Designing a minibinder against Lactobacillus Asp3

Target, the accessory Sec system protein Asp3: MSLESDNMQSIYWNENCTVFWHGISMADQAKYKSGFSYVGSTVKATGHAYMYGSRIMRRARDDIYFYNGGLPAGSTIYKWDMVYSYATAHAIPSLPLLIPGHRYYFRMLAEADVPDGLFLRLIAYNREDVMVKLQIIRGKSGIFDFPQEASYYTVELVGAGCHEVIFHRIDVQEIQDESEIDQLDFEKMHQENERRRWLAAQVVDSYLGRRE

Starting binder: SEREVLKEMLIELIEQAINLARMIEKIRKSGESSEEAVRRYAMYFRRYLESQEEIVEDIEEEMR

Predicted complex (target, then binder):
């Protein structure tokens, strides 16, 4: 009867849900600039993804292809923030709420063309917008202790010499200590998330069908 | 299509709202509370409601 068995949440690349224009190369972007603004557009990305010379294709919600042959090492490929709204950013809040003083295991499901070519950068801030913690998670997983004084946080997917990425998701699971990790059934927890998503989709379909 | 992408965003927003409710219940059961936590969760709840209303409006315009 533990609440911990069903509390995993996942982070998805959600900025491109409306438009696929992030897949336009820098050369193609210059071609379209005369009649199109990447900042004022009603169907534009909000700048969360690295766009300079990038080709981004949303193949599915959990299958994002990113390519940039000139990507500088240390560049942020994608950034998640808790303060955006759909009205201003055309993005939805996607970061899990964390409890100050609690411990979380982050697990990145992504592939890169270079071994260890990706890392996560997590930054926690207090309510005065002052950074109180910066955490680098190298490799595919790590532990993030959310500071007691933290009010919000950001997550960045950062390139470490890669040029090609397939991004699926980041799983976030509260733990008490490191020994719990080997006992977690991430596949089962993901299947439960997918079931809940399916139910949500049935509700949305029913709602939209009634309004037509 | 654009309508399908917008619908996917609405589905995800509903999932996030459900997760918010679970987090609030977890805090309530643990006995942890503070004015800061209440203020923080109220801010996120407001953001979810505003986003939901606007996404629905955009979906309805795309369906017409």
């Amino acid at each position: 009867m533990s609440l911990e068995s069903d509390n995993m949440q996942s982070i998805y690349w959600n900025e491109n849900c409306t438009v696929f224009w992030h897949g336009i190369s820098m050369a193609d972007q210059a071609k379209y600039k005369s009649g199109f603004s990447y900042v004022g557009s009603t169907v534009k990305a909000t700048g969360h993804a690295y766009m300079y010379g990038s080709r981004i294709m949303r193949r599915a919600r959990d299958d994002i292809y990113f390519y940039n042959g000139g990507l500088p090492a240390g560049s942020t490929i994608y950034k998640w923030d808790m303060v955006y709204s759909y009205a201003t950013a055309h993005a939805i809040p996607s970061l899990p709420l964390l409890i100050p003083g609690h411990r979380y295991y982050f697990r990145m499901l992504a592939e890169a063309d270079v071994p260890d070519g990706l890392f996560l950068r997590l930054i926690a801030y207090n309510r005065e917008d002052v950074m109180v913690k910066l955490q680098i998670i190298r490799g595919k997983s790590g532990i993030f202790d959310f500071p007691q004084e933290a009010s919000y946080y950001t997550v960045e997917l950062v390139g470490a010499g890669c040029h090609e990425v397939i991004f699926h998701r980041i799983d976030v699971q509260e733990i008490q200590d490191e020994s719990e990790i080997d006992q977690l059934d991430f596949e089962k927890m993901h299947q439960e998330n997918e079931r809940r998503r399916w139910l949500a989709a049935q509700v949305v379909d029913s709602y939209l069908g009634r309004r037509e | 299509s654009e309508r399908e992408v917008l619908k996917e965003m609405l589905i995800e927003l509903i999932e996030q709202a459900i997760n918010l409710a679970r987090m609030i219940e977890k805090i309530r059961k643990s006995g942890e509370s503070s004015e800061e936590a209440v203020r923080r969760y109220a801010m996120y709840f407001r953001r979810y409601l505003e986003s939901q209303e606007e996404i629905v409006e955009d979906i309805e315009e795309e369906m017409r």

The 64-residue binder laid two helices across the target. The site included a largely nonpolar stretch (target Y86, I92, P93, L97 and I99), a helix face running from target A200 to L208, and several arginines, among them R58, R61, R127, R197 and R211. All structures and outcomes here came from computation, with nothing measured by experiment. Each variant was compared with the reference, the best design up to that point. Substitutions always refer to the binder.

1. Given E2R/K26R, the variant was expected to bind about as well as the reference. In the first helix, R26 preserved the lysine's salt bridge to target E174 but lost its packing on I99, while R2 only grazed target Y86. The starting design remained the reference.

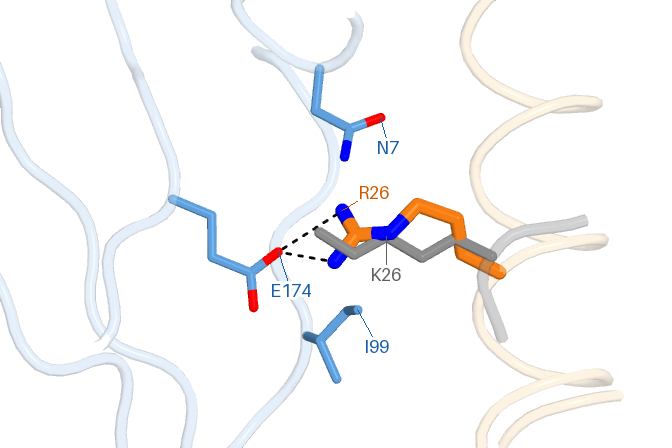
K26R beside target N7, I99 and E174, with the old side chain gray, the new one orange and target residues blue. The close-ups each come from a single predicted structure, whose polar contacts are dashed; the discussion ignores those that don't recur across predictions.

2. Under E36S/Y48G, predicted binding was essentially unchanged. In the second helix, S36 still touched target R127 but could not form a salt bridge, and glycine removed the ring that had rested on target P93. The binder shifted, and new contacts, including a salt bridge from its E12 to target R197, may have offset the losses. Neither substitution was kept.

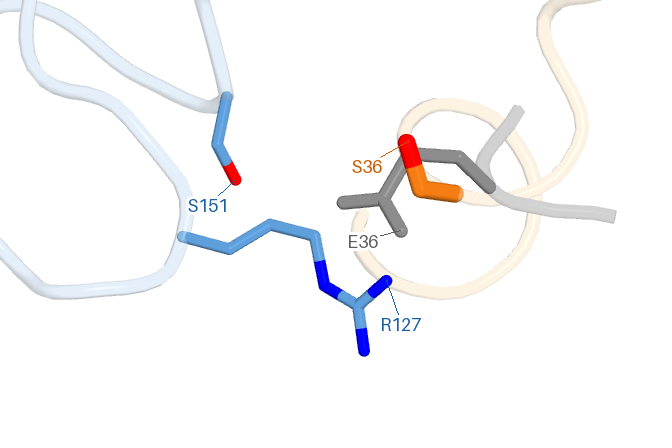
E36S with target R127 and S151.

3. Once K7M/R22F was in place, the binder was predicted to hold the target much as before. M7 lay against target V204 and L208, as the lysine had, without the salt bridge to D205. F22 removed a positive charge near target R196 and packed against that residue and target L3. Lost attraction and relieved repulsion may have cancelled, and the reference stood.

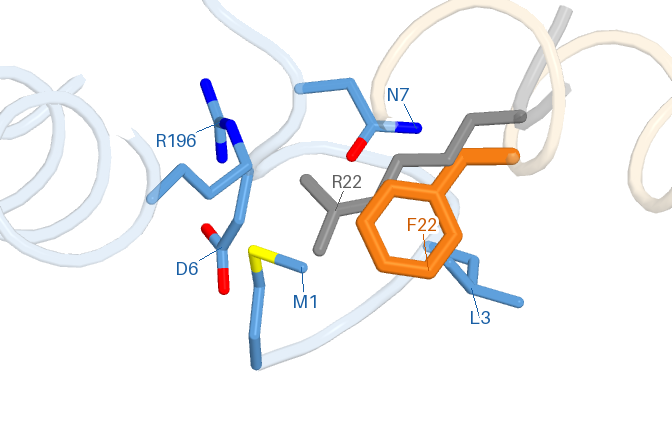
R22F among target M1, L3, D6, N7 and R196.

4. For I11M/R39Q, the prediction matched the reference. M11 covered target R197, A201 and V204 but no longer A200. Q39 removed a like charge near target R127 without making a steady contact of its own. Neither was carried forward.

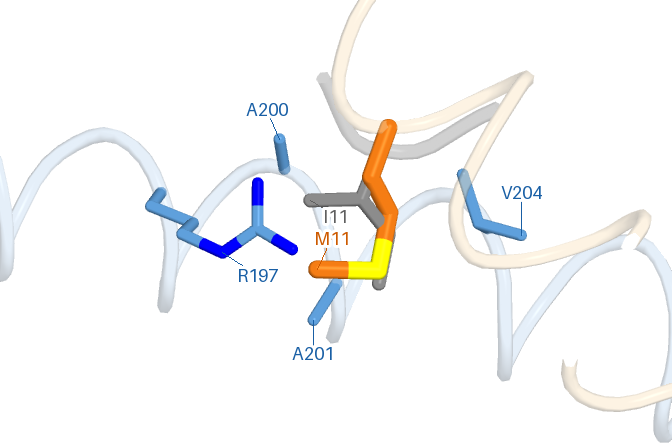
I11M facing target R197, A200, A201 and V204.

5. Given L13W/R40W, the variant was expected to surpass the reference. W13 stayed on target I92, while position 40 moved from target P100 and S151 to R127, S151 and Y152. An indole ring suits arginine and tyrosine neighbors, which may have helped. The binder also resettled, with its Q16 and Y44 hydrogen-bonding to the target backbone at L95 and M82, respectively. Neither tryptophan was tested alone, and the pair entered the new reference.

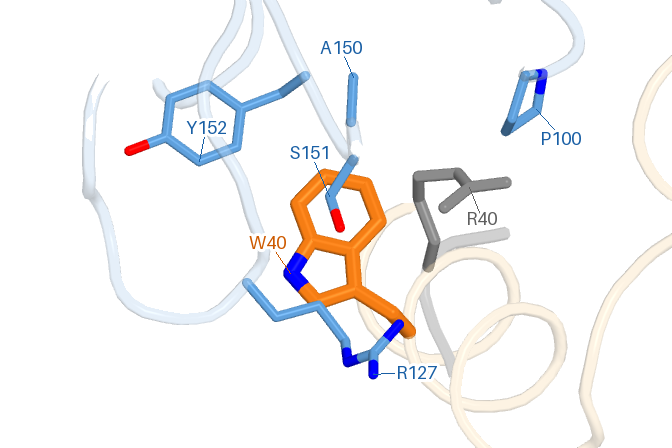
R40W with target P100, R127, A150, S151 and Y152.

6. Under R47M/S51L, predicted binding was worse. Both new side chains found nonpolar partners, M47 on target P93 and L51 on target Y86. However, binder Q16 lost its backbone hydrogen bond, and binder I27 and W40 lost contact with target L97 and R127, respectively. These losses may have outweighed the local gains, and the variant was dropped.

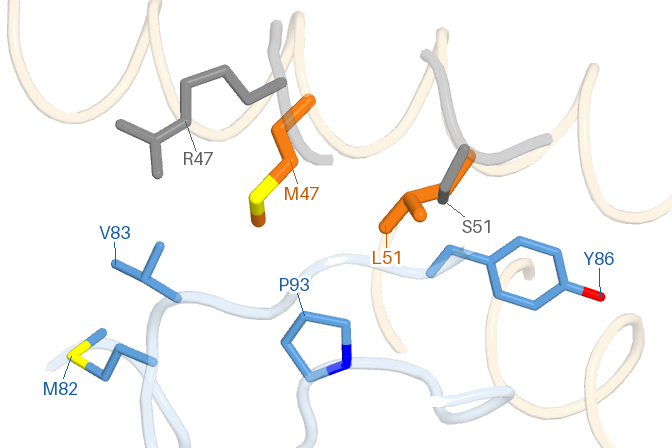
R47M/S51L near target M82, V83, Y86 and P93.

7. With N19D/E60R in place, the modelled binder held the target more loosely. D19 traded a hydrogen bond to target Q9 for a salt bridge to R196. The charge reversal at position 60 removed the salt bridge to target R211, leaving R60 barely reaching Y207. The Q16 hydrogen bond and W40's contact with target R127 also disappeared, so no single cause stood out. The reference was retained.

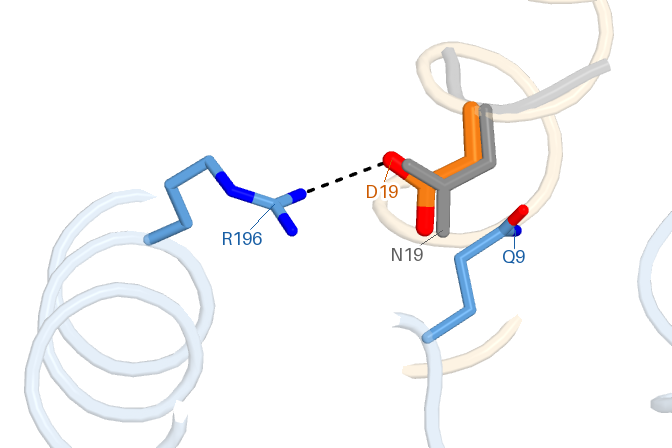
N19D with target Q9 and R196.

8. For E12D/K26R, the prediction was tighter binding. The shorter D12 paired with both target R61 and R197, where the glutamate had engaged only R61, and binder E8 also reached R197. R26 kept the lysine's contacts with target I99 and E174. The new contacts suggested better charge pairing around position 12, although E12D was never isolated. Both substitutions joined the reference.

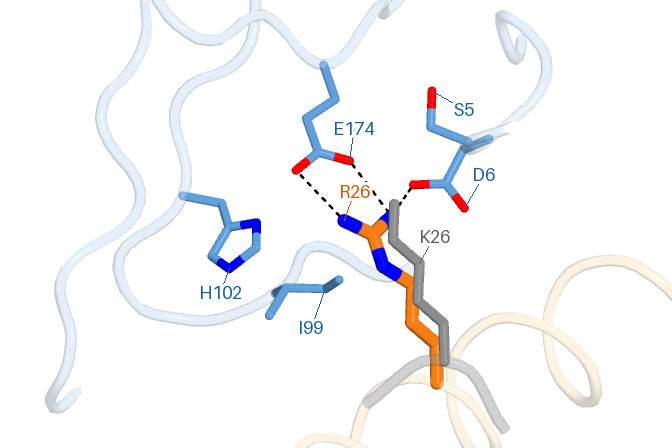
K26R among target S5, D6, I99, H102 and E174.

9. Given R22S/E60D, the variant was expected to fall short of the reference. S22 gave up only glancing contacts with target D6 and N7. D60 formed a salt bridge to target R211 but lost the glutamate's packing there and its hydrogen bond to Y207, perhaps for lack of reach. Both were discarded.

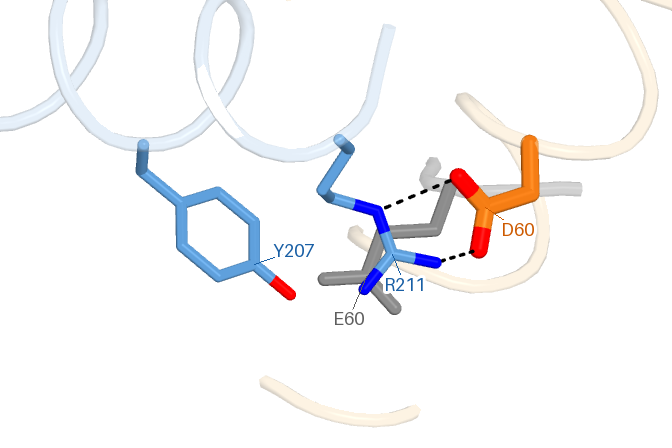
E60D with target Y207 and R211.

10. Under M9K, computed binding was worse. The lysine kept the methionine's contact with target N16, added packing on Y86 and hydrogen-bonded to the backbone of H90. The contacts alone did not explain the decline, though partly burying a charge may have been costly. M9 stayed.

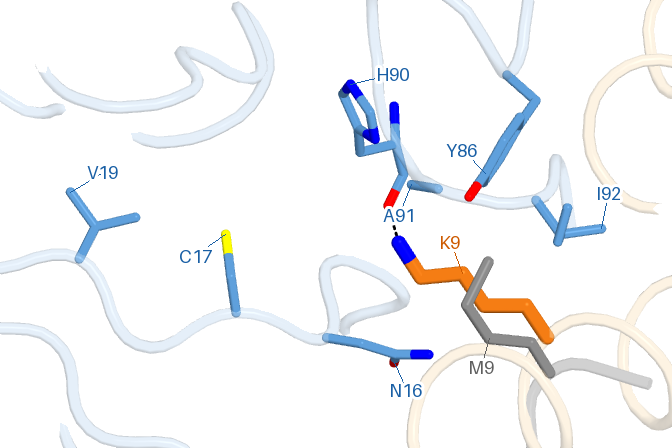
M9K surrounded by target N16, C17, V19, Y86, H90, A91 and I92.

11. Once R3K/D58Y was introduced, the binder was predicted to bind more loosely. Neither side chain at position 3 made a steady contact. Y58 only brushed target F20 and forfeited the aspartate's hydrogen bond to Y86, while binder E54 and Y48 lost their packing on target Y86 and I92, respectively. Disruption around Y86 was the likelier cause, and the reference stood.

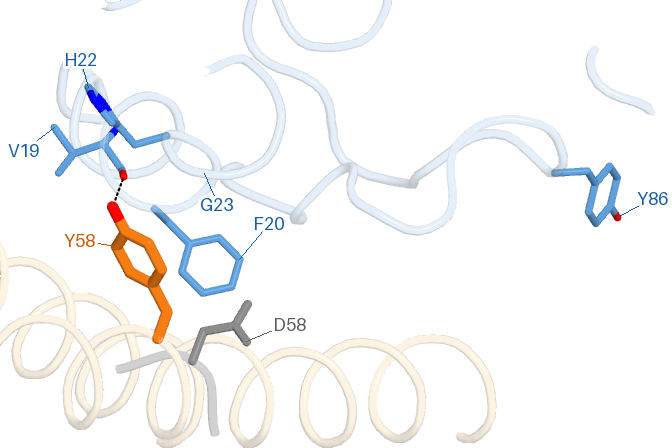
D58Y near target V19, F20, H22, G23 and Y86.

12. For I14L/S51L, the prediction was a stronger hold on the target. I14 had barely met target V204, whereas L14 settled onto A200 and V203. L51 packed on target Y86 and P93, where serine had offered little. Both plausibly improved nonpolar packing, but S51L had also appeared in the weaker sixth variant, so its value may have depended on its neighbors. The pair was carried forward.

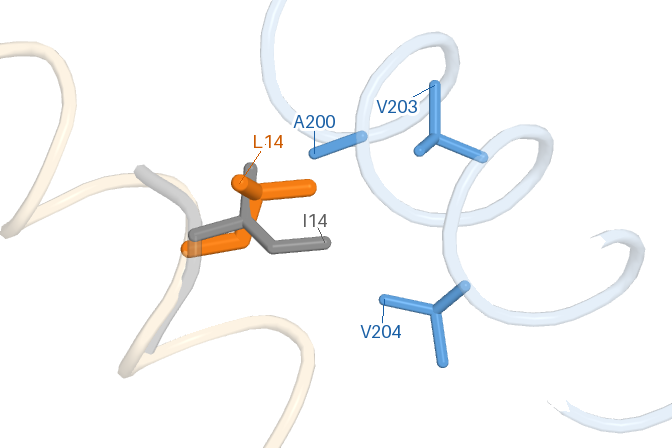
I14L facing target A200, V203 and V204.

13. Given Q16K, the variant was expected to fall far short of the reference. Lysine lay against target P93 and S94 but lost the glutamine's hydrogen bond to the L95 backbone. Binder I24 and I27 also came off target L97, and W40 off Y152. The neutral amide seemed to help seat the wider interface, and Q16 was retained.

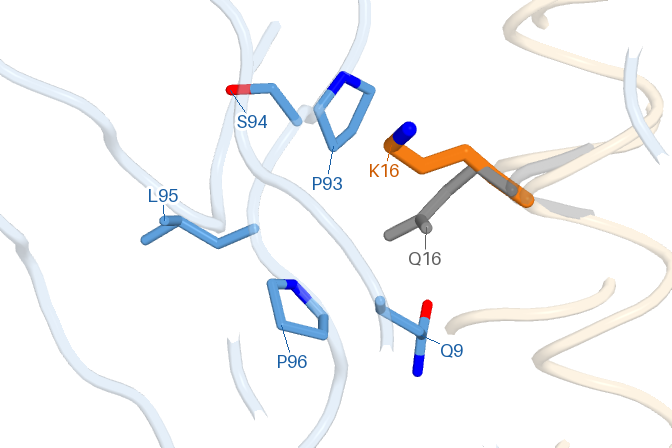
Q16K with target Q9, P93, S94, L95 and P96.

14. Under I11T, predicted binding was better. The smaller threonine kept contact with target R197, A200 and A201 but released V204. Binder R3 gained a salt bridge and backbone hydrogen bond to target D205 and packed on L208, while binder L10, V56 and I59 lost contacts near that end of the target helix. Since methionine at position 11 had brought no gain in the fourth variant, reduced bulk may have let the helices fit differently. This became the reference.

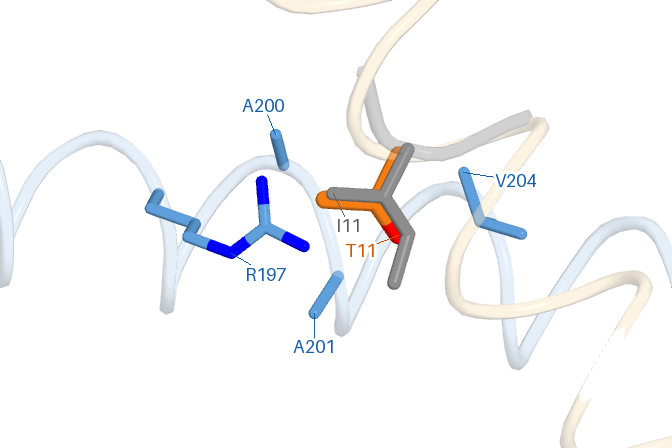
I11T facing target R197, A200, A201 and V204.

15. With L14E/E36A in place, the modelled binder held the target far more loosely. E14 put a carboxylate against nonpolar target A200 and V203 and lost V204, while A36 abandoned the salt bridge to target R127. The binder shifted, and its R3 lost target D205 and L208. Losing that salt bridge had been tolerated in the second variant, making L14E the likelier culprit, though it was not tested alone. The variant was rejected.

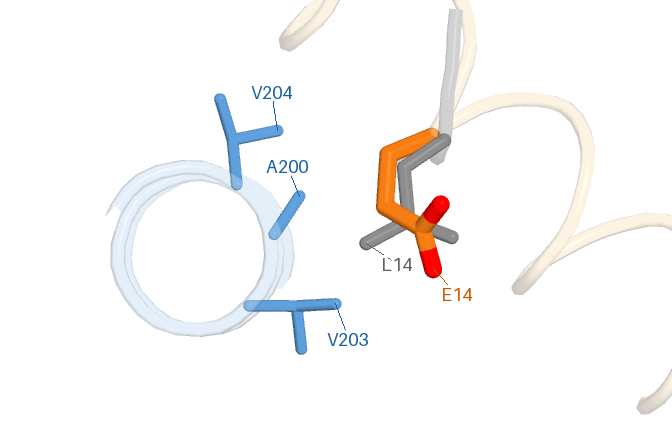
L14E facing target A200, V203 and V204.

The best design overall was variant 14, carrying I11T/E12D/L13W/I14L/K26R/R40W/S51L. It was predicted to bind far better than the starting design, with a confidently modelled interface.

Its sequence: SEREVLKEMLTDWLEQAINLARMIERIRKSGESSEEAVRWYAMYFRRYLELQEEIVEDIEEEMR

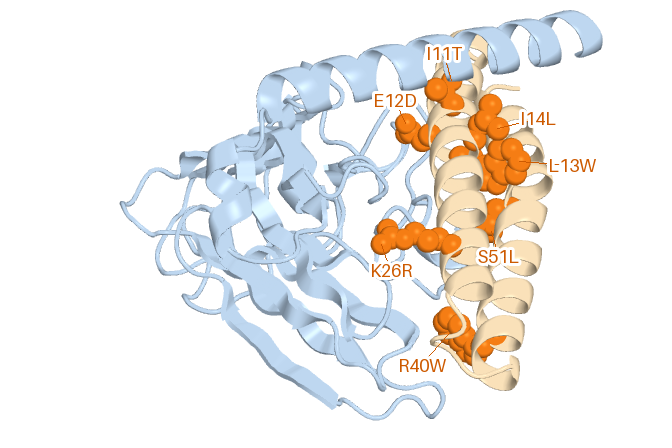
The final complex, with the target pale blue, the binder pale orange and side chains that differ from the start shown as orange spheres.

For this target, the predictions favored nonpolar coverage bordered by well-placed polar groups. Against the target helix, they favored a small threonine at binder position 11 and leucine at 14. The target stretch from Y86 to I99 was covered by binder M9, L20, M23, I24, I27, Y48, L51 and I55, while the large ring of W40 lay against target R127 and Y152. Binder Q16 and D58 supplied hydrogen bonds to the target's L95 backbone and Y86, respectively. Acidic binder residues 8, 12, 15, 36 and 60 met the target's arginines, and binder R3 and R26 met target D205 and E174, respectively.

The clearest predicted penalties came from lysine at binder position 9 and especially 16. On the less certain evidence of paired substitutions, the predictions also argued against a negative charge at 14, a bulky ring at 58, and shortening or reversing the charge of E60.